Substitutions in a minibinder against a DUF523 domain-containing protein

A proline, set between a leucine and a valine on a strand, marks the binding site on this DUF523 domain-containing protein from Gammaproteobacteria. Nearby helices and loops add further nonpolar side chains and several charged ones. The binder is a helical miniprotein of 64 residues. Every structure and every effect on binding described here is computed, not measured.

Target sequence: MKKENYQLLISACLFGERVRYDAKLNKLEHTLLQQWINEDIVLPVCPEVIGGLPTPRAPAEIMTNGTIQTVQQEDVSEAFHRGAQKTLAIALKHGIKIAILTERSPSCGSSNIYNGEFSNTLIEGQGITTQLLRNNGILVFNQFQLEEVQKHLSFSQKLP

Starting binder: SIFEKLRDAVRRRNYAAAFNYYLLLINGDDDGRFEGMSLDEFLRNFSPEDARKMRRYFRRFVHR

Predicted structure:
């Protein structure tokens, strides 16, 4: 018997759910996202929640030494890596090859992350979950690239 | 346990967090205790009111 036909792993916060560190709503409104939900292909995940971090929680950034620390200098690296590993395991078990993750997050940032100084300064970089998924052959896009994602889905379905 | 984290999320009415714990459980966490369960089977562990509210959120993404 074939399992659920999930094709997209999407960060749960993009659906306006209270999973962000600050417990605020950050809903993404986009017709493609609604379409994909209606097509029964979306699996929402929050890697930080899966890794055991509470909501709300202190903001965290990736340090230059590679650890992940809160603004109070608590080391949360283990929880972030655990969340990334569990997110990857879920994606692999369901055969998911495409993820849409929230930009700028220390877990999910696809192109930009904060610089580790809690100064609201962005640098080029990838979040921990993004790095792990990409290293395992999963394409990772952010919330500004939904049309590009649709292009990949249509091309994949047309190949015999 | 992951199941206790899920119960706590339901008590706080955080169904998105609960769904994330549900994903872990059906994929083998807590020693596979809930692995492979249908949503209906899983929801029998909850009061009818909690199950209704969980199903309302979970059905957006779980279809069997």
């Amino acid at each position: 018997m074939k399992k659920e036909n999930y094709q997209l792993l999407i960060s749960a916060c993009l659906f306006g759910e209270r999973v962000r560190y600050d417990a605020k709503l950050n809903k993404l409104e986009h017709t493609l996202l609604q379409q994909w939900i209606n097509e029964d292909i979306v699996l929402p995940v929050c890697p930080e929640v899966i890794g055991g971090l509470p909501t709300p929680r202190a903001p965290a950034e990736i340090m230059t030494n590679g650890t992940i620390q809160t603004v109070q200098q608590e080391d949360v690296s283990e929880a972030f890596h655990r969340g990334a590993q569990k997110t990857l395991a879920i994606a692999l078990k369901h055969g998911i090859k495409i993820a849409i993750l929230t930009e700028r997050s220390p877990s999910c940032g696809s192109s930009n992350i904060y610089n580790g100084e809690f100064s609201n300064t962005l640098i080029e970089g990838q979040g921990i979950t993004t790095q792990l998924l990409r290293n395992n052959g999963i394409l990772v896009f952010n919330q500004f690239q939904l049309e590009e994602v649709q292009k990949h889905l249509s091309f994949s379905q047309k190949l015999p | 346990s992951i199941f206790e984290k899920l119960r706590d999320a339901v008590r706080r009415r955080n169904y998105a967090a609960a769904f994330n714990y549900y994903l872990l459980l059906i994929n083998g966490d807590d020693d596979g205790r809930f692995e492979g369960m249908s949503l209906d089977e899983f929801l029998r562990n909850f009061s009818p009111e909690d199950a209704r509210k969980m199903r309302r959120y979970f059905r957006r993404f779980v279809h069997r």

Each round makes substitutions in the current lead, initially the starting binder, and compares the variant with it.

Round 1. p.Phe19Tyr/p.Phe61Tyr/p.Arg64Leu. Binder Phe19, in helix 2, rests on target Leu43 and Pro44. Phe61, in helix 4, covers target Val42 and Pro44 and makes a backbone hydrogen bond to Tyr6, while the terminal Arg64 only grazes target Lys2 and Glu4. The variant underperforms badly in silico and has no reliable placement on the target. Burying hydroxyls against nonpolar surface may be costly, but the three substitutions cannot be separated.

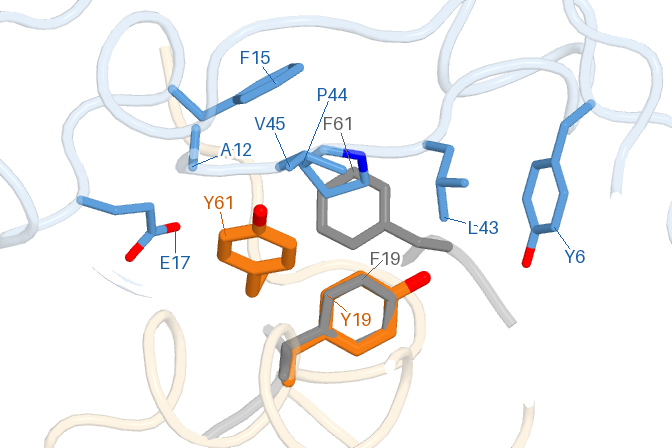
p.Phe61Tyr and p.Phe19Tyr, overlaid on the earlier pose near target Tyr6, Phe15, Leu43 and Pro44, with old side chains gray, new ones orange and target residues blue. Here and below, any dashes link polar atoms that lie close in one sampled model; the description keeps to bonds found in a majority of the models.

Round 2. p.Glu35Ile. Glu35, in a binder loop, forms a salt bridge with target Lys93. In silico the variant underperforms by a wide margin, and its bound position becomes uncertain. Isoleucine cannot pair with lysine, but a branched, nonpolar residue might also disturb the loop itself.

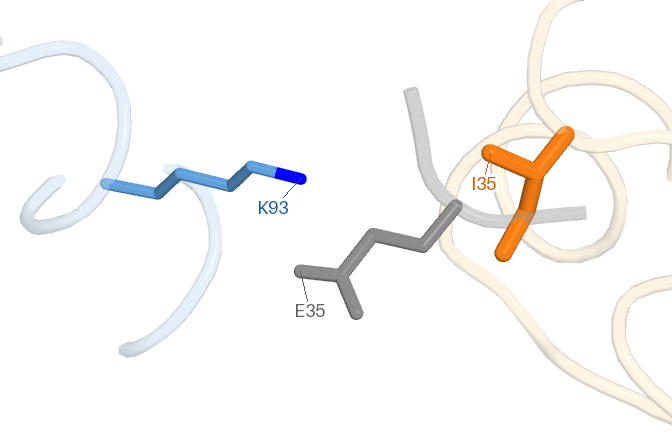
p.Glu35Ile beside target Lys93.

Round 3. p.Asn27His. Asn27, in binder helix 2, lies against target Lys93. The variant matches the current lead in silico and is set aside. Histidine keeps that contact and hydrogen-bonds to target His94, and binder Asn20 gains target Val49. The Glu35 salt bridge disappears, so gains and losses may cancel, or that bridge may matter less than round 2 implies.

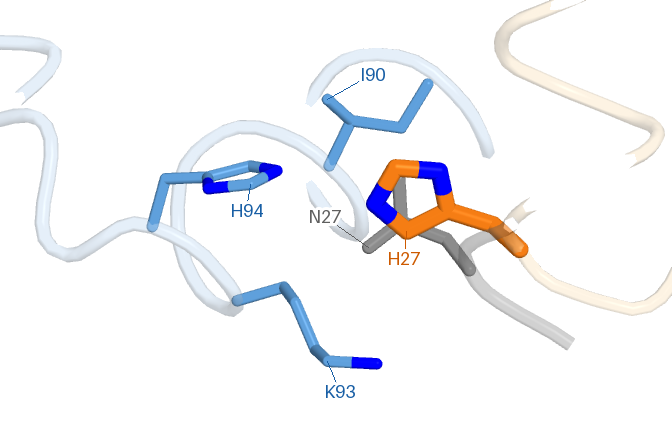
p.Asn27His with target Ile90, Lys93 and His94.

Round 4. p.Ile26Gln. Ile26, in binder helix 2, only brushes target Lys93. Computed performance is level, and the current lead stays. A backbone hydrogen bond now links position 26 to Lys93, while binder Asn27 and Glu35 lose their contacts with it. This looks like an even exchange around one flexible lysine.

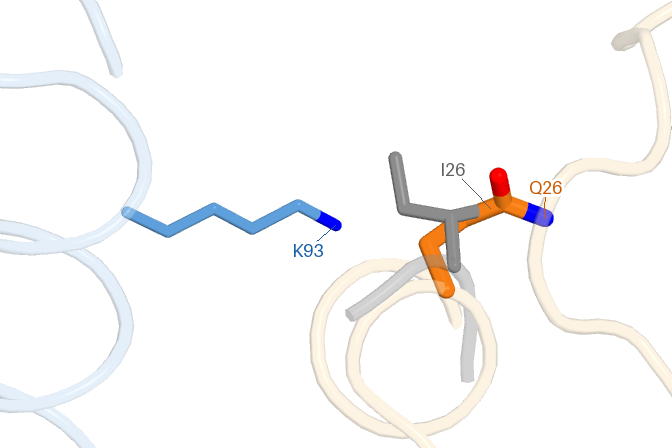
p.Ile26Gln next to target Lys93.

Round 5. p.Phe61Asp. This replaces only the binder ring that covers target Val42 and Pro44. The variant heavily underperforms in silico, with no dependable bound arrangement. A short, charged side chain probably leaves the nonpolar patch unfilled and pays for shedding water there.

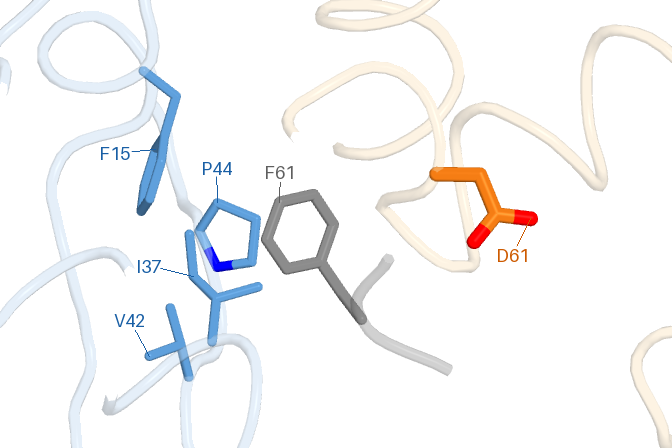
p.Phe61Asp, overlaid on the earlier pose among target Phe15, Ile37, Val42 and Pro44.

Round 6. p.Phe19Ile/p.Asn27Trp/p.Arg64His. In the current lead, Phe19 meets target Leu43 and Pro44, Asn27 meets Lys93, and Arg64 hardly reaches Lys2 and Glu4. The combination underperforms severely in silico and cannot be placed with confidence. Losing the flat ring at 19 or adding bulk at 27 could be responsible, though neither is tested alone.

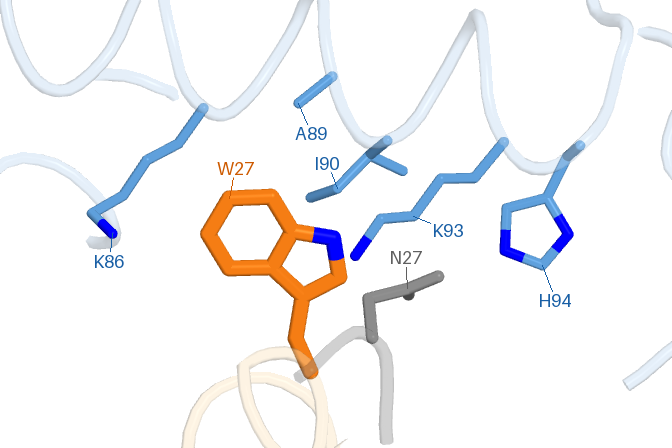
p.Asn27Trp near target Lys86, Ala89, Ile90, Lys93 and His94.

Round 7. p.Leu23Ile. Leu23, in binder helix 2, contacts target Leu43. The computed result is essentially unchanged, so leucine stays. Isoleucine retains Leu43 and also reaches target Ile90, suggesting that either aliphatic shape serves this nonpolar spot.

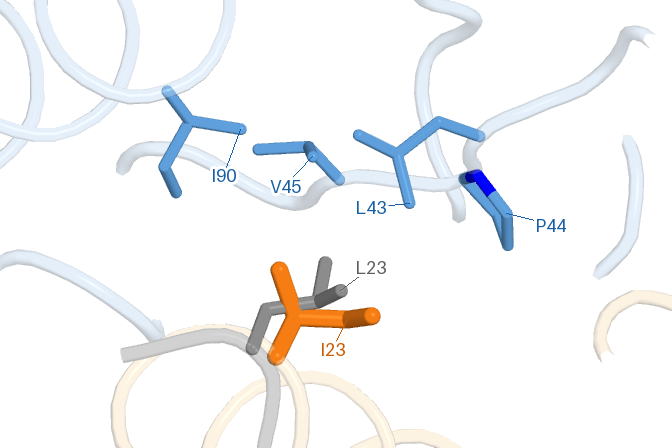
p.Leu23Ile with target Leu43, Pro44, Val45 and Ile90.

Round 8. p.Ile2Gly/p.Ala17Pro/p.Phe19Leu. Binder Ile2, in helix 1, skims target Lys86, and Ala17, in helix 2, skims Val49. Phe19 sits on target Leu43 and Pro44. The variant falls far behind, underperforming the current lead in silico. The binder shifts: Leu19 keeps only Pro44, Asn20 stops packing against target Cys46, Gly2 makes no lasting contact, and Pro17 stays marginal. Glycine and proline can both destabilize helices, so the smaller side chain at 19 is only one possible cause.

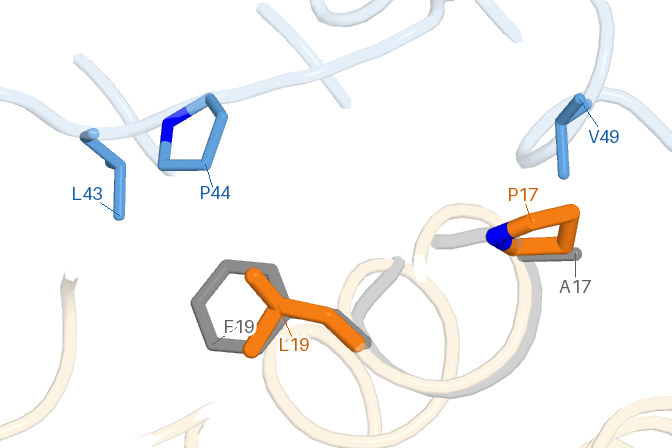
p.Phe19Leu and p.Ala17Pro with target Leu43, Pro44 and Val49.

Round 9. p.Phe61Met. The binder ring over target Val42 and Pro44 gives way to a flexible, nonpolar chain. In silico the variant underperforms sharply, and no trustworthy complex emerges. Hydrophobicity alone seems insufficient here, and the patch probably needs the broad, rigid face of a ring.

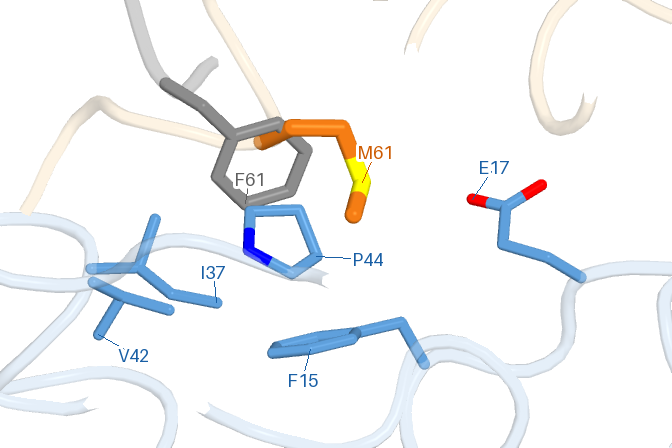
p.Phe61Met, overlaid on the earlier pose near target Phe15, Ile37, Val42 and Pro44.

Round 10. p.Asp29Glu. Asp29, in the binder loop after helix 2, forms a salt bridge with target Lys86. The two designs perform alike in silico, and aspartate is retained. The longer acid keeps the bridge, so side-chain length appears unimportant. Binder Arg60 gains target Ile37, and the Glu35 bridge again vanishes without evident cost.

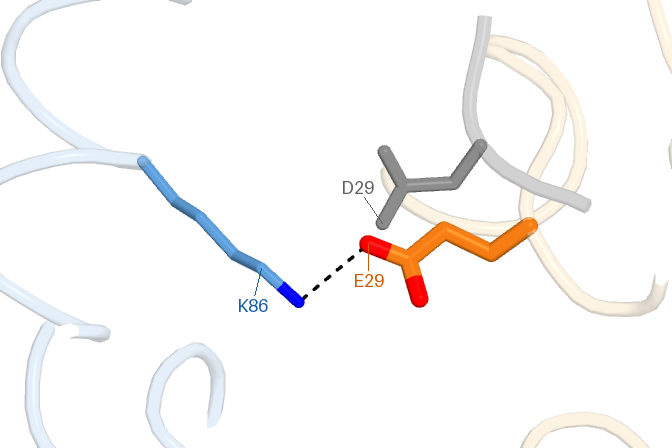
p.Asp29Glu facing target Lys86.

Round 11. p.Tyr57His. Tyr57, in binder helix 4, has only a glancing contact with target Glu17. The variant underperforms drastically in silico and lacks a credible docked position. So faint a contact does not explain the loss, and the tyrosine may instead support the binder's own fold.

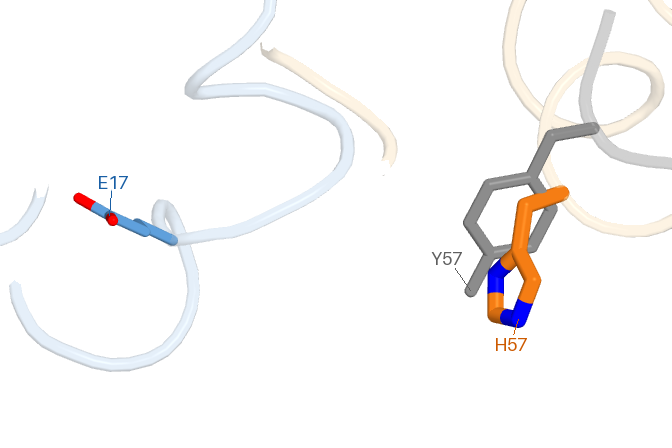
p.Tyr57His near target Glu17.

Round 12. p.Asn20Gln. Asn20, in binder helix 2, lies against target Val45, Cys46 and Ile50 and hydrogen-bonds to the Cys46 backbone. The variant outperforms the starting binder in silico and becomes the current lead. Glutamine bonds to the backbone of both Pro44 and Cys46, and nestles against Val45, Cys46 and Val49. Its extra methylene probably lets the amide satisfy more of the target's main chain.

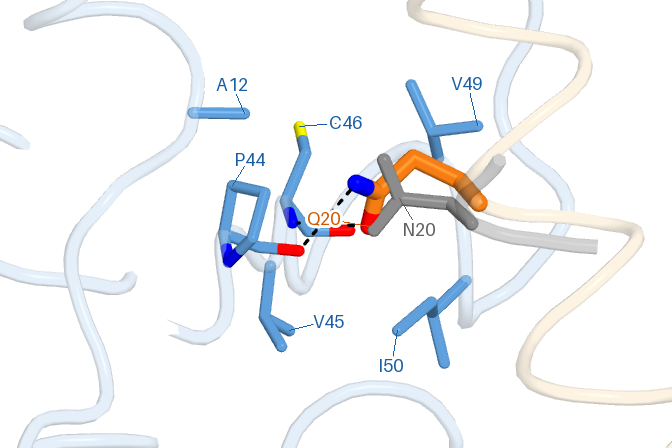
p.Asn20Gln among target Pro44, Val45, Cys46, Val49 and Ile50.

Round 13. p.Ala17Asp. In the current lead, Ala17 has no persistent contact with the target. Aspartate outperforms it in silico and is carried forward with Gln20. It leans on target Val49 and hydrogen-bonds to Thr55, while binder Phe61 gains target Phe15. The carboxylate seems to reach a loop hydroxyl that alanine cannot use.

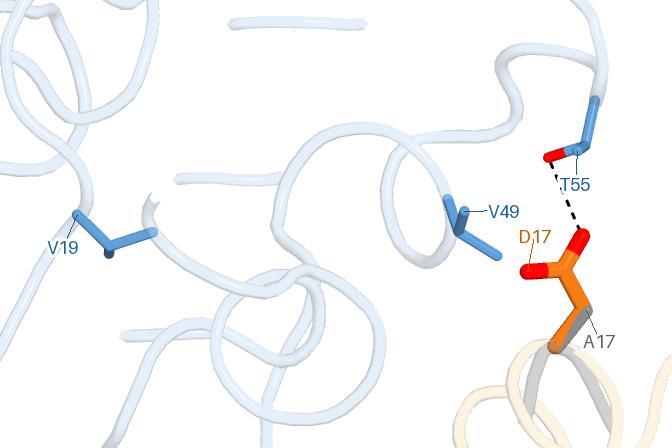
p.Ala17Asp with target Val19, Val49 and Thr55.

Round 14. p.Ile26Lys/p.Asn27Leu/p.Phe61Trp. Binder Ile26 grazes target Lys93, and Asn27 rests on it. Phe61 now contacts target Phe15, Ile37, Val42 and Pro44, with its backbone bonded to Tyr6. Together the substitutions outperform the current lead in silico, and all three are kept. Lys26 makes a backbone hydrogen bond to Lys93, Leu27 spreads over target Ala89, Ile90 and Lys93, and Trp61 preserves the phenylalanine's partners. Fuller nonpolar packing is a plausible reason, but no single substitution can take the credit. The Glu35 bridge is lost here too, so its absence alone is unlikely to explain round 2.

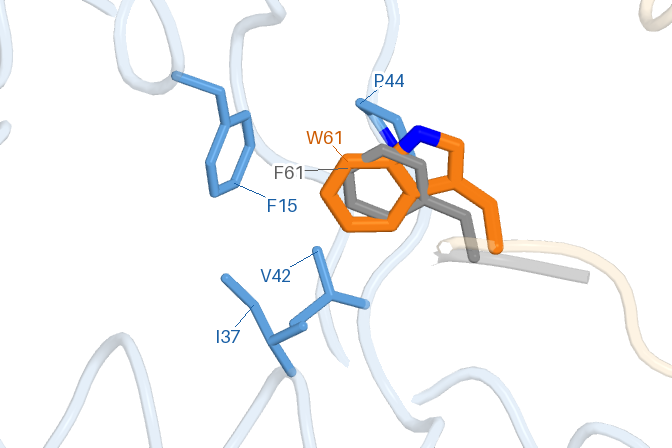
p.Phe61Trp against target Phe15, Ile37, Val42 and Pro44.

Round 15. p.Arg64Tyr. The binder's terminal Arg64 now makes a backbone hydrogen bond to target Glu4. The variant ties with the current lead in silico and is not adopted. Tyrosine keeps that bond, lies along target Lys2, Lys3 and Glu4 and hydrogen-bonds to Lys2, while binder His63 adds a bond to Glu4. Contacts between two probably mobile chain ends may be worth little.

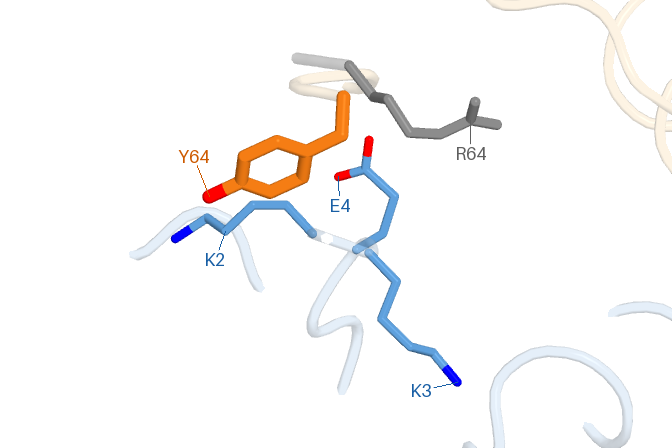
p.Arg64Tyr alongside target Lys2, Lys3 and Glu4.

Round 16. p.Gln20Leu/p.Val62Tyr/p.His63Gly. Binder Gln20 bonds to the backbone of target Pro44 and Cys46 amid Val45, Val49 and Ile50. In the binder's tail, Val62 brushes target Glu4 and Tyr6, while His63 touches Lys2, hydrogen-bonds to Asp40 and makes a backbone bond to Glu4. The variant underperforms greatly in silico, leaving its position on the target unresolved. Leucine cannot replace the amide's hydrogen bonds and glycine removes the imidazole, so either loss, or both, may contribute.

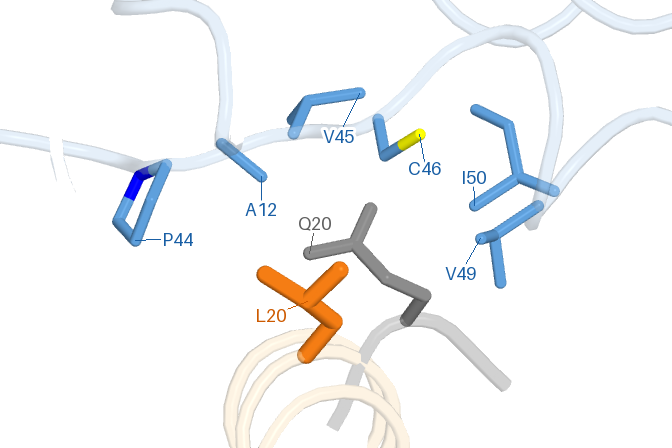
p.Gln20Leu near target Pro44, Val45, Cys46, Val49 and Ile50.

Round 17. p.Asp17Ala/p.Val62Phe/p.His63Arg. Binder Asp17 engages target Val49 and Thr55, Val62 skims Glu4 and Tyr6, and His63 contacts Lys2, Glu4 and Asp40. This set underperforms in silico and is dropped. Ala17 loses its hold on the target, Phe62 remains peripheral, and Arg63 keeps the Glu4 backbone bond and forms a salt bridge with Asp40 but loses Lys2. Undoing the gain of round 13 could account for the decline, although the tail substitutions may share in it.

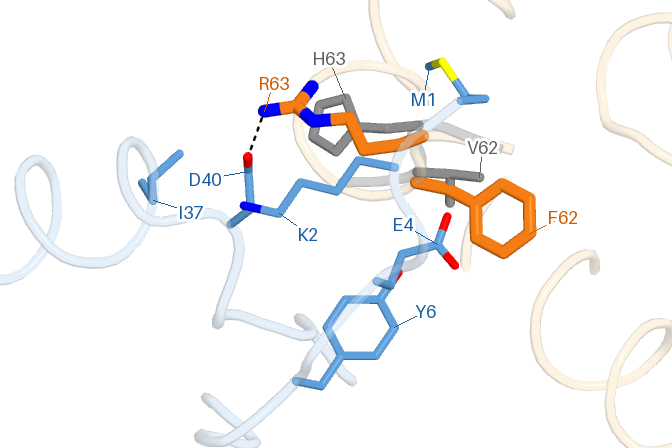
p.His63Arg and p.Val62Phe with target Lys2, Glu4, Tyr6 and Asp40.

Round 18. p.Tyr21Glu. Tyr21, in binder helix 2, rests against target Val49. No appreciable difference appears in silico, and tyrosine remains. Glutamate scarcely reaches Val49, which suggests that this contact is dispensable, perhaps because binder Asp17 and Gln20 also cover that valine.

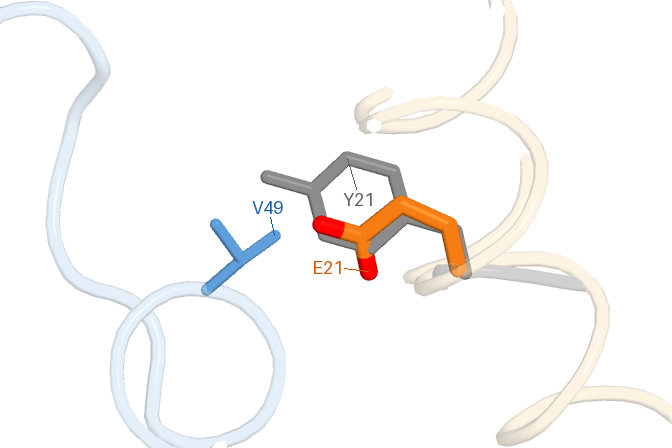
p.Tyr21Glu beside target Val49.

The best design is the lead from round 14, carrying p.Ala17Asp/p.Asn20Gln/p.Ile26Lys/p.Asn27Leu/p.Phe61Trp. It far outperforms the starting binder in silico, and its interface is predicted with confidence.

Final binder: SIFEKLRDAVRRRNYADAFQYYLLLKLGDDDGRFEGMSLDEFLRNFSPEDARKMRRYFRRWVHR

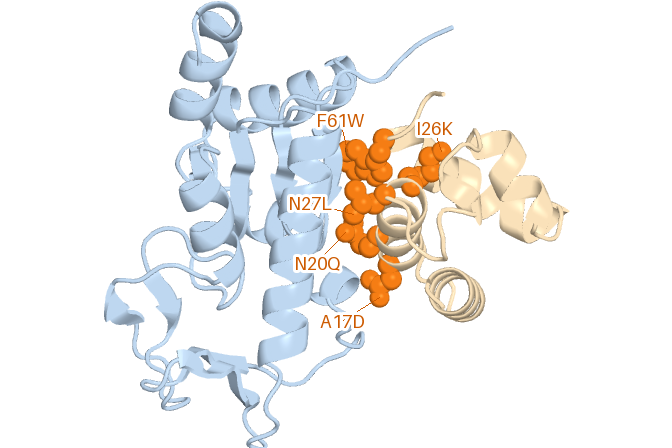
The whole final complex, with the target pale blue, the binder pale orange and side chains that differ from the start as orange spheres.

The predictions favor a binder that covers the nonpolar surface around target Pro44 while satisfying the backbone beside it. Binder position 61 wants a large aromatic, phenylalanine or tryptophan, against target Phe15, Ile37, Val42 and Pro44. Position 20 does best with glutamine bonded to the target main chain, and position 17 with aspartate reaching target Thr55. Phenylalanine is the safest choice at 19, although its replacements are tested only in combination. Aliphatic residues at 23, 24 and 27 cover the surface from target Leu43 and Ile50 to the helix bearing Ile90. At the edges, either acid at 29 pairs with target Lys86, and His63 ties the tail to target Glu4 and Asp40.

The predictions disfavor aspartate or methionine at 61, isoleucine at 35 and histidine at 57, the last two for reasons the contacts leave unclear. Extra contacts from position 64, or the ring at 21, make little difference to computed binding.